Student: What chemical problem does this site pose for a binder?

Tutor: The target, a periplasmic heavy metal sensor from an unclassified member of candidate division Zixibacteria, presents helices on which greasy side chains lie among charged ones. Our 87-residue minibinder has to cover the former without leaving the latter buried and unpaired. All structures and outcomes here are computed predictions, not measurements.

Student: Here is the target: MKPGILLVLLALAASVAAQPPPPLPEEGGPMRKQIREKIQTMKIWRLTEEVGLSPEQSEKFFPIYNRHQKALEELDARRNELVSTLERMSNNAEVSDKEISETTRQLEEIPGKIIEERRKFMKEIGAVLPLRQQAKLMVFEERFRQRLQEFIRDIRRGNPGRRMGE

And here is the starting binder: SMTREERIAYVYRKMAEILDRIDELMEDPDSLSDEETQEEIEDLLDKLEAYILYLFEQGDVSPDQVIDFLSYIVDAARIVEAAREAR

The two are predicted to dock like this:
């Protein structure tokens, strides 16, 4: 074995292999309350580009869009609250069947309220956007969810590359 | 030292462990109503945020991937808040 070649290879290996992973913050703080607003701001920018909103359309569209998103968030939060309440009630023998039935009824109403909110949103947007832009909005929303699922799948596989069958 | 790919794989593995732990904790509704479980999930979500922002700063993920992942974190945090308020 040639000594000079071995020393070069060892030096290269040492400089590459010895480096520790970057440190991450030890202290995790509570999730910032403003992250949701930051996500909405970034989503607004991307949505404007993907849908092709004019400045005039944006001024009319985004108040409607933001109200719609807040209404959905409130319905989702209410659904989660009702599910948690039912869980607690089902484990408490002192809770009456009447109270459980009332909470179950409220939970069962949530899907209908979501459908009505979506119908209201589409009606309001129909006054602002032509059908082609409405279609681009629907595609954007669907792709947003699909990208998240794909990314989580890549993370769980430990795969820094592409999806299988790309 | 680690290659870029090795570093990303390490971070992905840590994120996957956190995601699996969160799924485990959220799978049992009785556990989700427990205050210690709620605090553990919130701490895990903070770590996920730190990892995704680290990957973004290194240029390892796109802005869209960050936005999508932060939306997941917010949604999970709302589930925990709903469970807390139901007590």
């Amino acid at each position: 074995m040639k000594p000079g070649i071995l020393l070069v290879l060892l030096a290269l290996a040492a400089s590459v292999a010895a480096q520790p992973p970057p440190p991450l913050p030890e202290e995790g703080g509570p999730m910032r309350k403003q992250i949701r607003e930051k996500i909405q701001t970034m989503k607004i920018w991307r949505l404007t580009e993907e849908v092709g909103l004019s400045p005039e359309q944006s001024e009319k569209f985004f108040p409607i869009y933001n109200r719609h998103q807040k209404a959905l968030e409130e319905l989702d939060a209410r659904r989660n609250e009702l599910v948690s309440t039912l869980e607690r009630m089902s484990n408490n023998a002192e809770v009456s069947d009447k109270e459980i039935s009332e909470t179950t009824r409220q939970l069962e109403e949530i899907p209908g309220k979501i459908i009505e909110e979506r119908r209201k949103f589409m009606k309001e947007i129909g006054a602002v956007l032509p059908l082609r832009q409405q279609a681009k909005l629907m595609v954007f929303e669907e792709r947003f969810r699909q990208r998240l699922q794909e990314f989580i799948r890549d993370i769980r596989r430990g795969n820094p590359g592409r999806r299988m069958g790309e | 030292s680690m290659t870029r790919e090795e570093r990303i794989a390490y971070v992905y593995r840590k994120m996957a462990e956190i995601l699996d732990r969160i799924d485990e904790l959220m799978e049992d509704p009785d556990s989700l109503s427990d205050e210690e479980t709620q605090e553990e999930i919130e701490d895990l979500l903070d770590k996920l945020e730190a990892y995704i922002l680290y990957l973004f700063e290194q240029g390892d993920v796109s802005p869209d991937q960050v936005i999508d992942f932060l939306s997941y974190i917010v949604d999970a945090a709302r589930i925990v808040e709903a469970a807390r308020e139901a007590r």

Do the binder mutations Tyr12 to Phe, Glu42 to Leu and Gln65 to Arg together weaken or strengthen its grip?

Tutor: They strengthen the predicted grip, making this the current lead. In helix 1, Phe12 keeps tyrosine's contacts with target Asp154, Ile155, Gly158 and Asn159 and adds Phe151 and Pro160. In helix 4, Arg65 still lies against target Phe151 but also forms a salt bridge with Asp154, which glutamine cannot do. Position 42 has no steady contact either way. The whole binder shifts too, so no single mutation earns the credit.

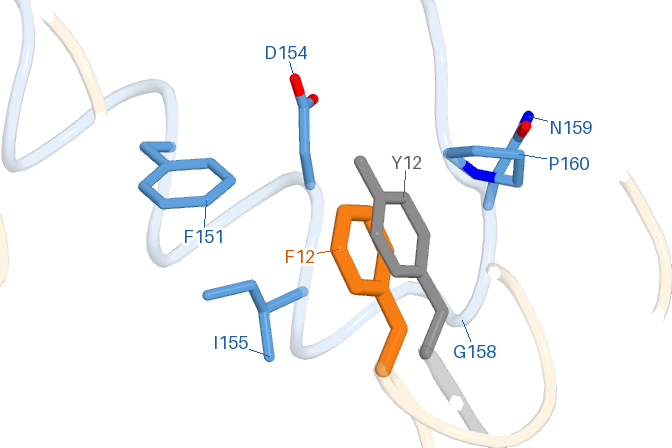
Tyr12 to Phe beside target Phe151, Asp154, Ile155 and Pro160, with the old side chain gray, the new one orange and target residues blue. Throughout, dashed lines are the polar contacts of just the one model drawn; only those that persist from model to model count as bonds in the text.

Student: So if I introduce Ala16 to Ile and Phe56 to Tyr, does binding go down?

Tutor: Yes, predicted binding drops sharply, and the lead stays. Ala16 sits against target Ile155 and Arg156, while Phe56 in helix 3 has no steady partner. A branched isoleucine may crowd the space alanine fits, but the variant cannot be placed reliably, so that is a guess.

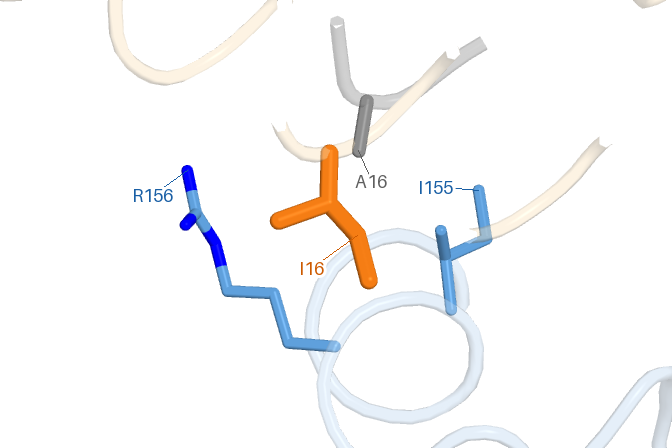
Ala16 to Ile beside target Ile155 and Arg156.

Student: Tyr51 to Arg with Phe69 to Tyr would impair recognition of the target. True?

Tutor: True, modelled recognition is severely impaired, so neither is kept. Tyr51 in helix 3 has no consistent contact in the lead, whereas Phe69 in helix 4 rests on target Phe151 and Ile155. Burying a hydroxyl there could be costly, though no trustworthy complex emerges to show it.

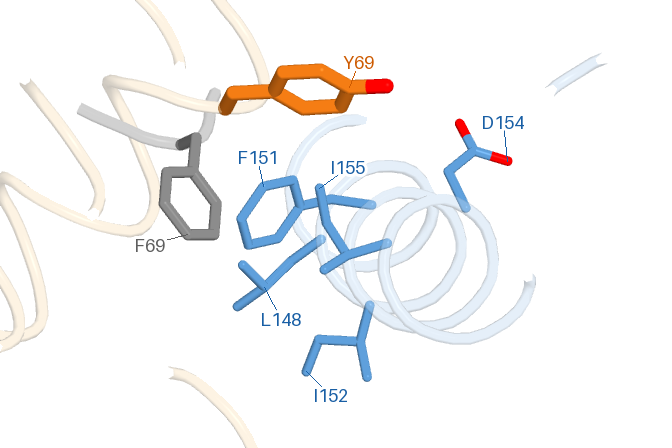
Phe69 to Tyr near target Leu148, Phe151, Ile152 and Ile155.

Student: Do Ser71 to Ile and Arg78 to Asn undermine what the current lead does well?

Tutor: No, they build on it in the prediction, and both carry forward. On helix 4, Ile71 keeps serine's contact with target Phe144 and also reaches Lys43, plausibly covering more nonpolar surface. Asn78 still touches target Glu73 but gives up arginine's salt bridge. As the binder resettles, its Leu53 moves from target Ile35 to Leu12 and Val16, so the gain may be distributed.

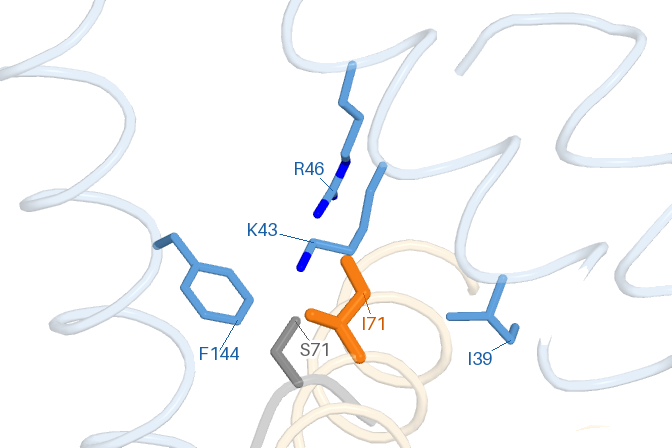
Ser71 to Ile among target Ile39, Lys43, Arg46 and Phe144.

Student: Does Asp46 to Gln weaken or strengthen the grip?

Tutor: Neither, the computed grip is essentially unchanged, and the lead keeps Asp46. This helix 3 aspartate only grazes target Gly28 and Gly29. Glutamine hydrogen-bonds to the backbone of target Gly29 and lies along Pro30 and Met31, but those added contacts bring no clear benefit.

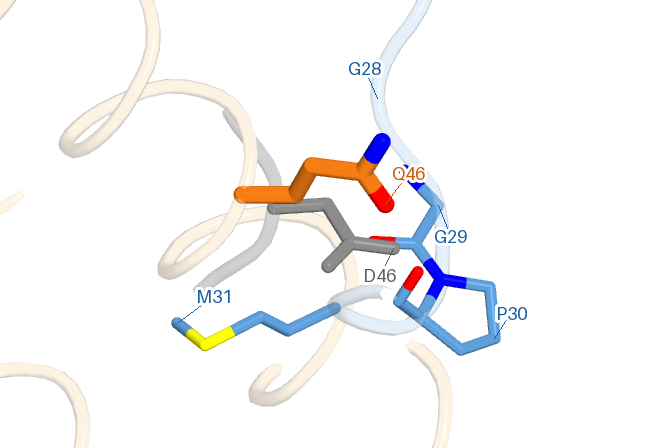
Asp46 to Gln beside target Gly28, Gly29, Pro30 and Met31.

Student: If I introduce Lys47 to Arg with Phe69 to Tyr, does binding go down?

Tutor: Yes, it is predicted to fall steeply, and both are dropped. Lys47 in helix 3 merely brushes target Glu26, and the variant has no dependable bound arrangement. Suspicion grows that tyrosine suits target Phe151 and Ile155 poorly, although it again comes with another mutation.

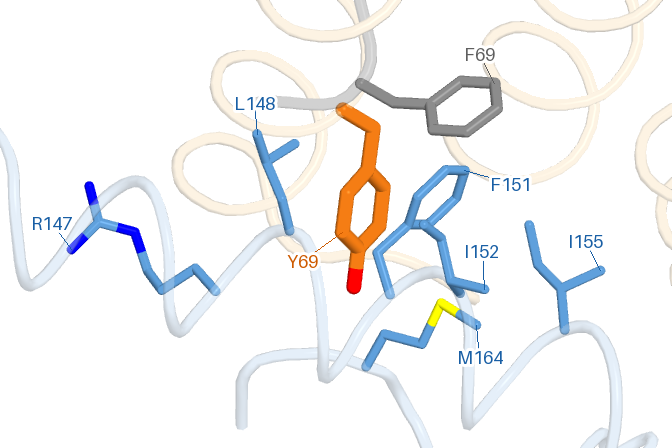
Phe69 to Tyr near target Arg147, Phe151, Ile155 and Met164.

Student: Asp46 to Glu would impair recognition. True?

Tutor: Not true; predicted recognition stays steady, and the lead is unchanged. The longer acid still only skims target Gly28 and Gly29. Elsewhere, binder Glu81 gains a salt bridge to target Arg36 while binder Asp30 loses one to target Arg88. Position 46 appears tolerant of these polar side chains.

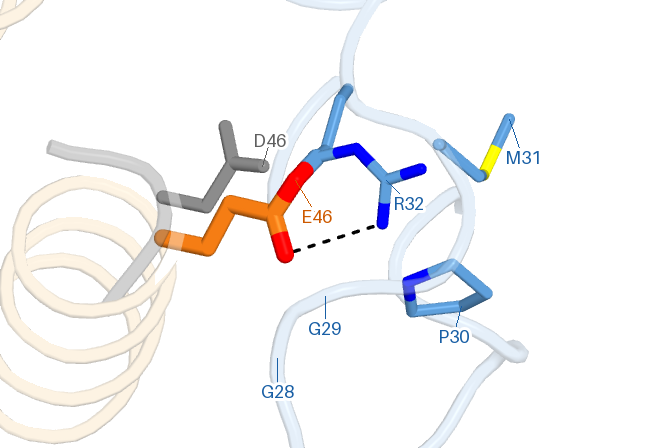
Asp46 to Glu beside the target stretch from Gly28 to Arg32.

Student: Do Pro29 to Asn and Ile79 to Trp undermine the current lead?

Tutor: No, the model has them improving on it, and both are adopted. In helix 2, Pro29 touches target Ser84 and Glu87, whereas Asn29 touches Val83 and Ser84. In helix 4, Ile79 hardly reaches target Ala77, but tryptophan lies against Asp76 and Asn80. Its broad ring may fill a gap, though this round cannot separate the two mutations.

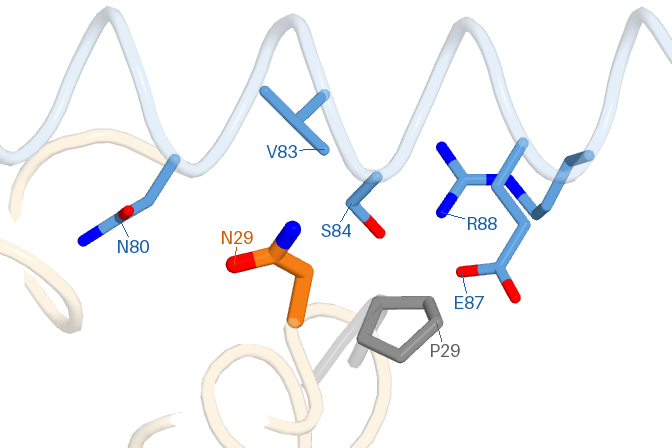
Pro29 to Asn beside target Val83, Ser84 and Glu87.

Student: Would Asp64 to Pro loosen or tighten the grip?

Tutor: It loosens the predicted grip, so Asp64 stays. Near the start of helix 4, the aspartate forms a salt bridge with target Arg46. Proline trades that for contact with target Met1, which apparently does not repay the lost charge pairing.

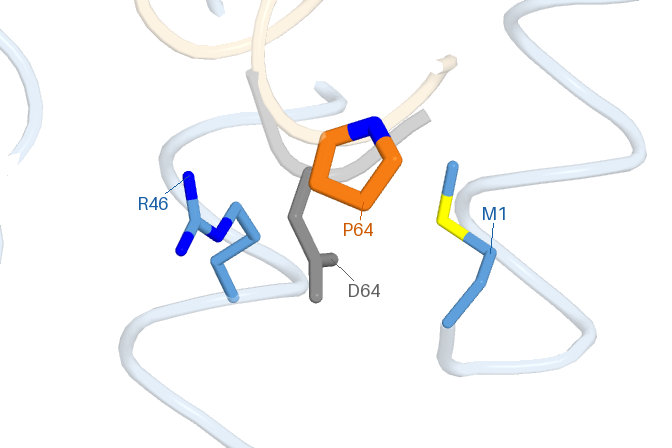
Asp64 to Pro with target Met1 and Arg46.

Student: If I introduce Tyr72 to Phe and Glu81 to Asp, does binding go down?

Tutor: No, computed binding goes up, and both helix 4 mutations join the lead. Phe72 keeps the contact with target Leu148 while shedding a hydroxyl, which may suit that greasy neighbor. Glu81 has no steady partner, whereas Asp81 pairs with target Arg36. Either change, or both, could be responsible.

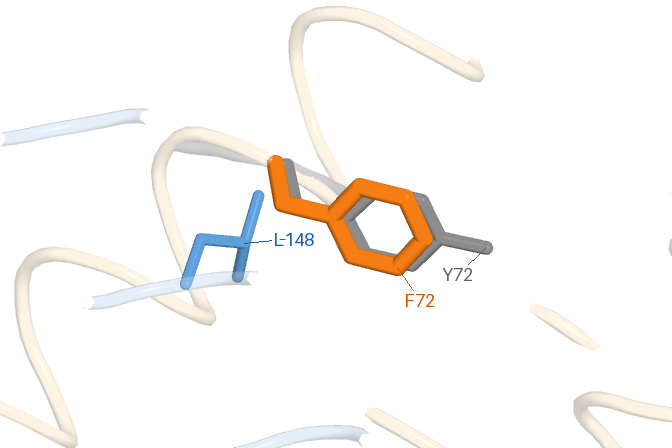
Tyr72 to Phe beside target Leu148.

Student: Arg65 to Met would impair recognition. True?

Tutor: True, recognition is expected to suffer, so Arg65 remains. Methionine preserves the contact with target Phe151 and adds Arg147, but loses the salt bridge to Asp154. Since this mutation comes alone, it suggests that arginine's charge contributes something that packing does not replace.

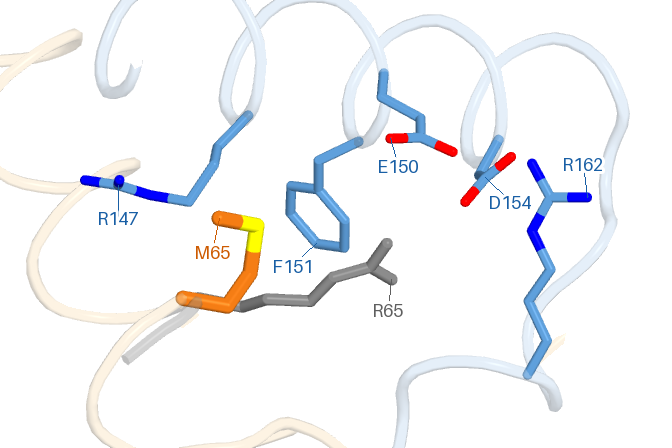
Arg65 to Met near target Arg147, Phe151 and Asp154.

Student: Do Tyr54 to Thr and Ala86 to Asn undermine the lead?

Tutor: Yes, they undermine it in the prediction and are set aside. Tyr54 in helix 3 lightly touches target Leu24, while threonine has no regular contact. Near the binder's end, Ala86 grazes target Glu81, and asparagine adds only glancing contacts with Glu74 and Ala77. Binder Lys47 also leaves target Pro25, but such small changes do not clearly explain the loss.

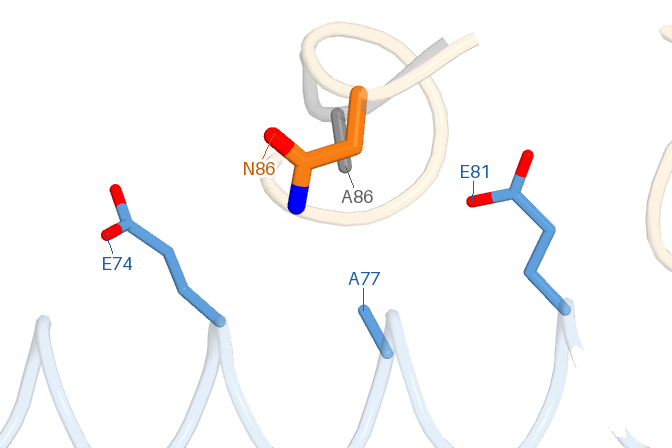
Ala86 to Asn near target Glu74, Ala77 and Glu81.

Student: Do Ile8 to Ala and Leu70 to Ile weaken or strengthen the grip?

Tutor: They greatly weaken the modelled grip, and neither is kept. Ile8 in helix 1 has no steady contact in this lead, and alanine just brushes target Pro160. Position 70 in helix 4 touches target Ile39 either way. Binder Phe12, however, loses target Asp154 and Gly158. Altered packing within the binder might be the cause, since the direct contacts explain little.

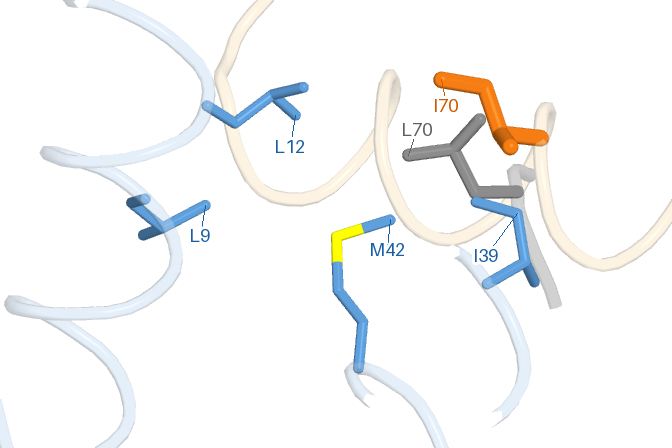
Leu70 to Ile among target Leu9, Leu12, Ile39 and Met42.

Student: If I combine Phe56 to His, Phe69 to Tyr and Phe72 to Asp, does binding go down?

Tutor: Yes, predicted binding drops heavily, and the lead stands. In the lead, Phe56 now rests on target Leu9 and Ala13, Phe69 on target Phe151 and Ile155, and Phe72 on target Leu148. The variant finds no convincing placement, plausibly because all three hydrophobic patches are offered more polar partners, one of them charged.

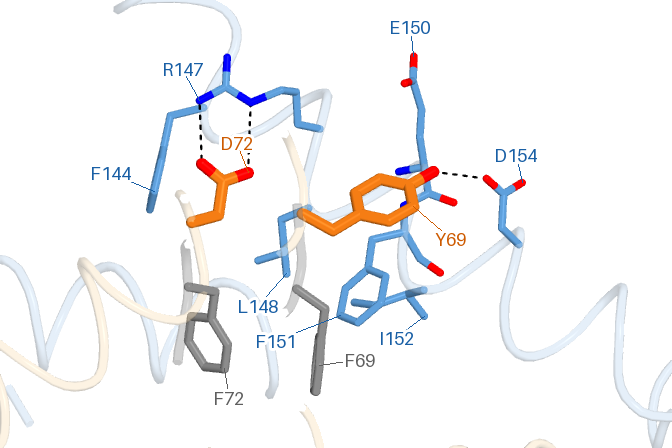
Phe69 to Tyr and Phe72 to Asp near target Phe144, Leu148, Phe151 and Ile152.

Student: Asp30 to Val would impair recognition. True?

Tutor: Not true; predicted recognition improves, and Val30 enters the lead. In helix 2, Asp30 hydrogen-bonds to target Ser84 but sits near the negative charge of target Glu87. Valine lies against target Glu87 and Arg88 instead. Relief of repulsion probably outweighs the lost hydrogen bond. Binder Tyr54 also gains target Pro22, and binder Asp64 regains its intermittent bridge to target Arg46.

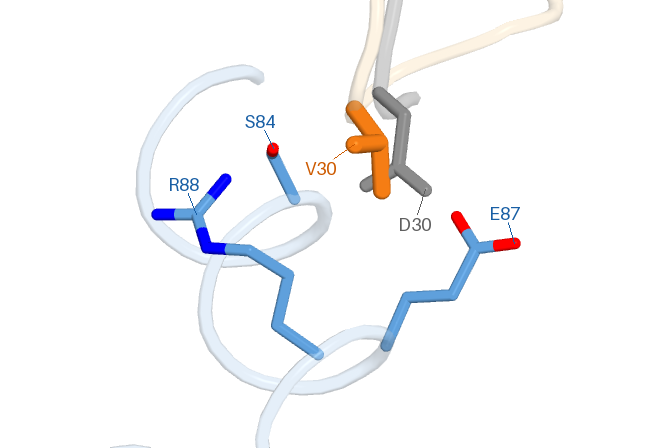
Asp30 to Val beside target Ser84, Glu87 and Arg88.

Student: Do Leu19 to Tyr and Leu53 to Ala undermine the current lead?

Tutor: Yes, they are predicted to, so both leucines stay. In helix 1, Leu19 skims target Ile152, Ile155 and Arg156, whereas tyrosine settles on Ile152. In helix 3, Leu53 spans target Leu12 and Val16, but alanine reaches only Leu12. Binder Phe12 also loses target Phe151 and Asp154, so either mutation could be at fault.

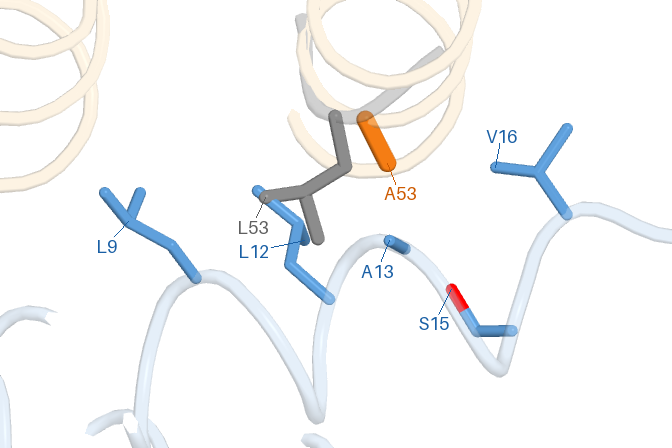
Leu53 to Ala near target Leu9, Leu12, Ala13 and Val16.

Student: Which design comes out best overall?

Tutor: The lead that takes in Val30, which is predicted to bind far better than the start. It also carries Phe12, Asn29, Leu42, Arg65, Ile71, Phe72, Asn78, Trp79 and Asp81.

Its sequence is: SMTREERIAYVFRKMAEILDRIDELMEDNVSLSDEETQEEILDLLDKLEAYILYLFEQGDVSPDRVIDFLIFIVDAANWVDAAREAR

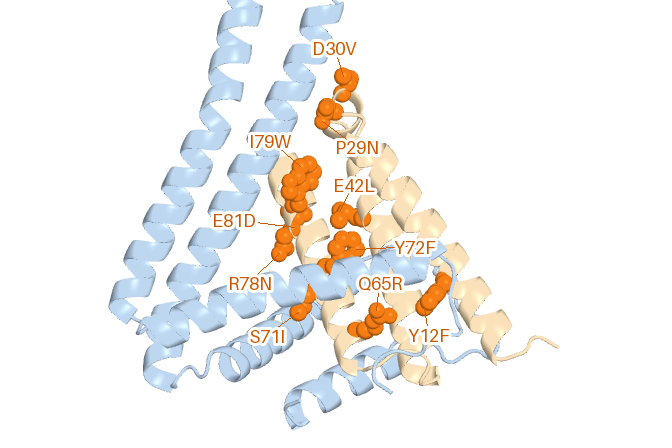
The whole final complex, with the target pale blue, the binder pale orange and side chains that differ from the start as orange spheres.

Student: What does this target want from a binder?

Tutor: The predictions favor a hydrophobic center: phenylalanines at binder positions 12, 69 and 72 against target Leu148, Phe151 and Ile155, with Leu70 on target Ile39 and Ile71 on target Phe144. Binder Leu53 and Phe56 cover the target's first helix. Around that center they favor complementary charges, most clearly Arg65 with target Asp154 and Asp64 with target Arg46, and an uncharged Val30 beside target Glu87. Bulky Trp79 and acidic Asp81 belong to improved designs, though neither is tested alone.

They disfavor removing the charges at binder positions 64 and 65 or placing an acid at 30. Combinations that make the aromatic center more polar, including every one with Tyr69, fare much worse. Those that enlarge Ala16, trim Ile8, Leu53 or Tyr54, or reshape Leu70 also lose predicted binding, although the individual blame remains uncertain.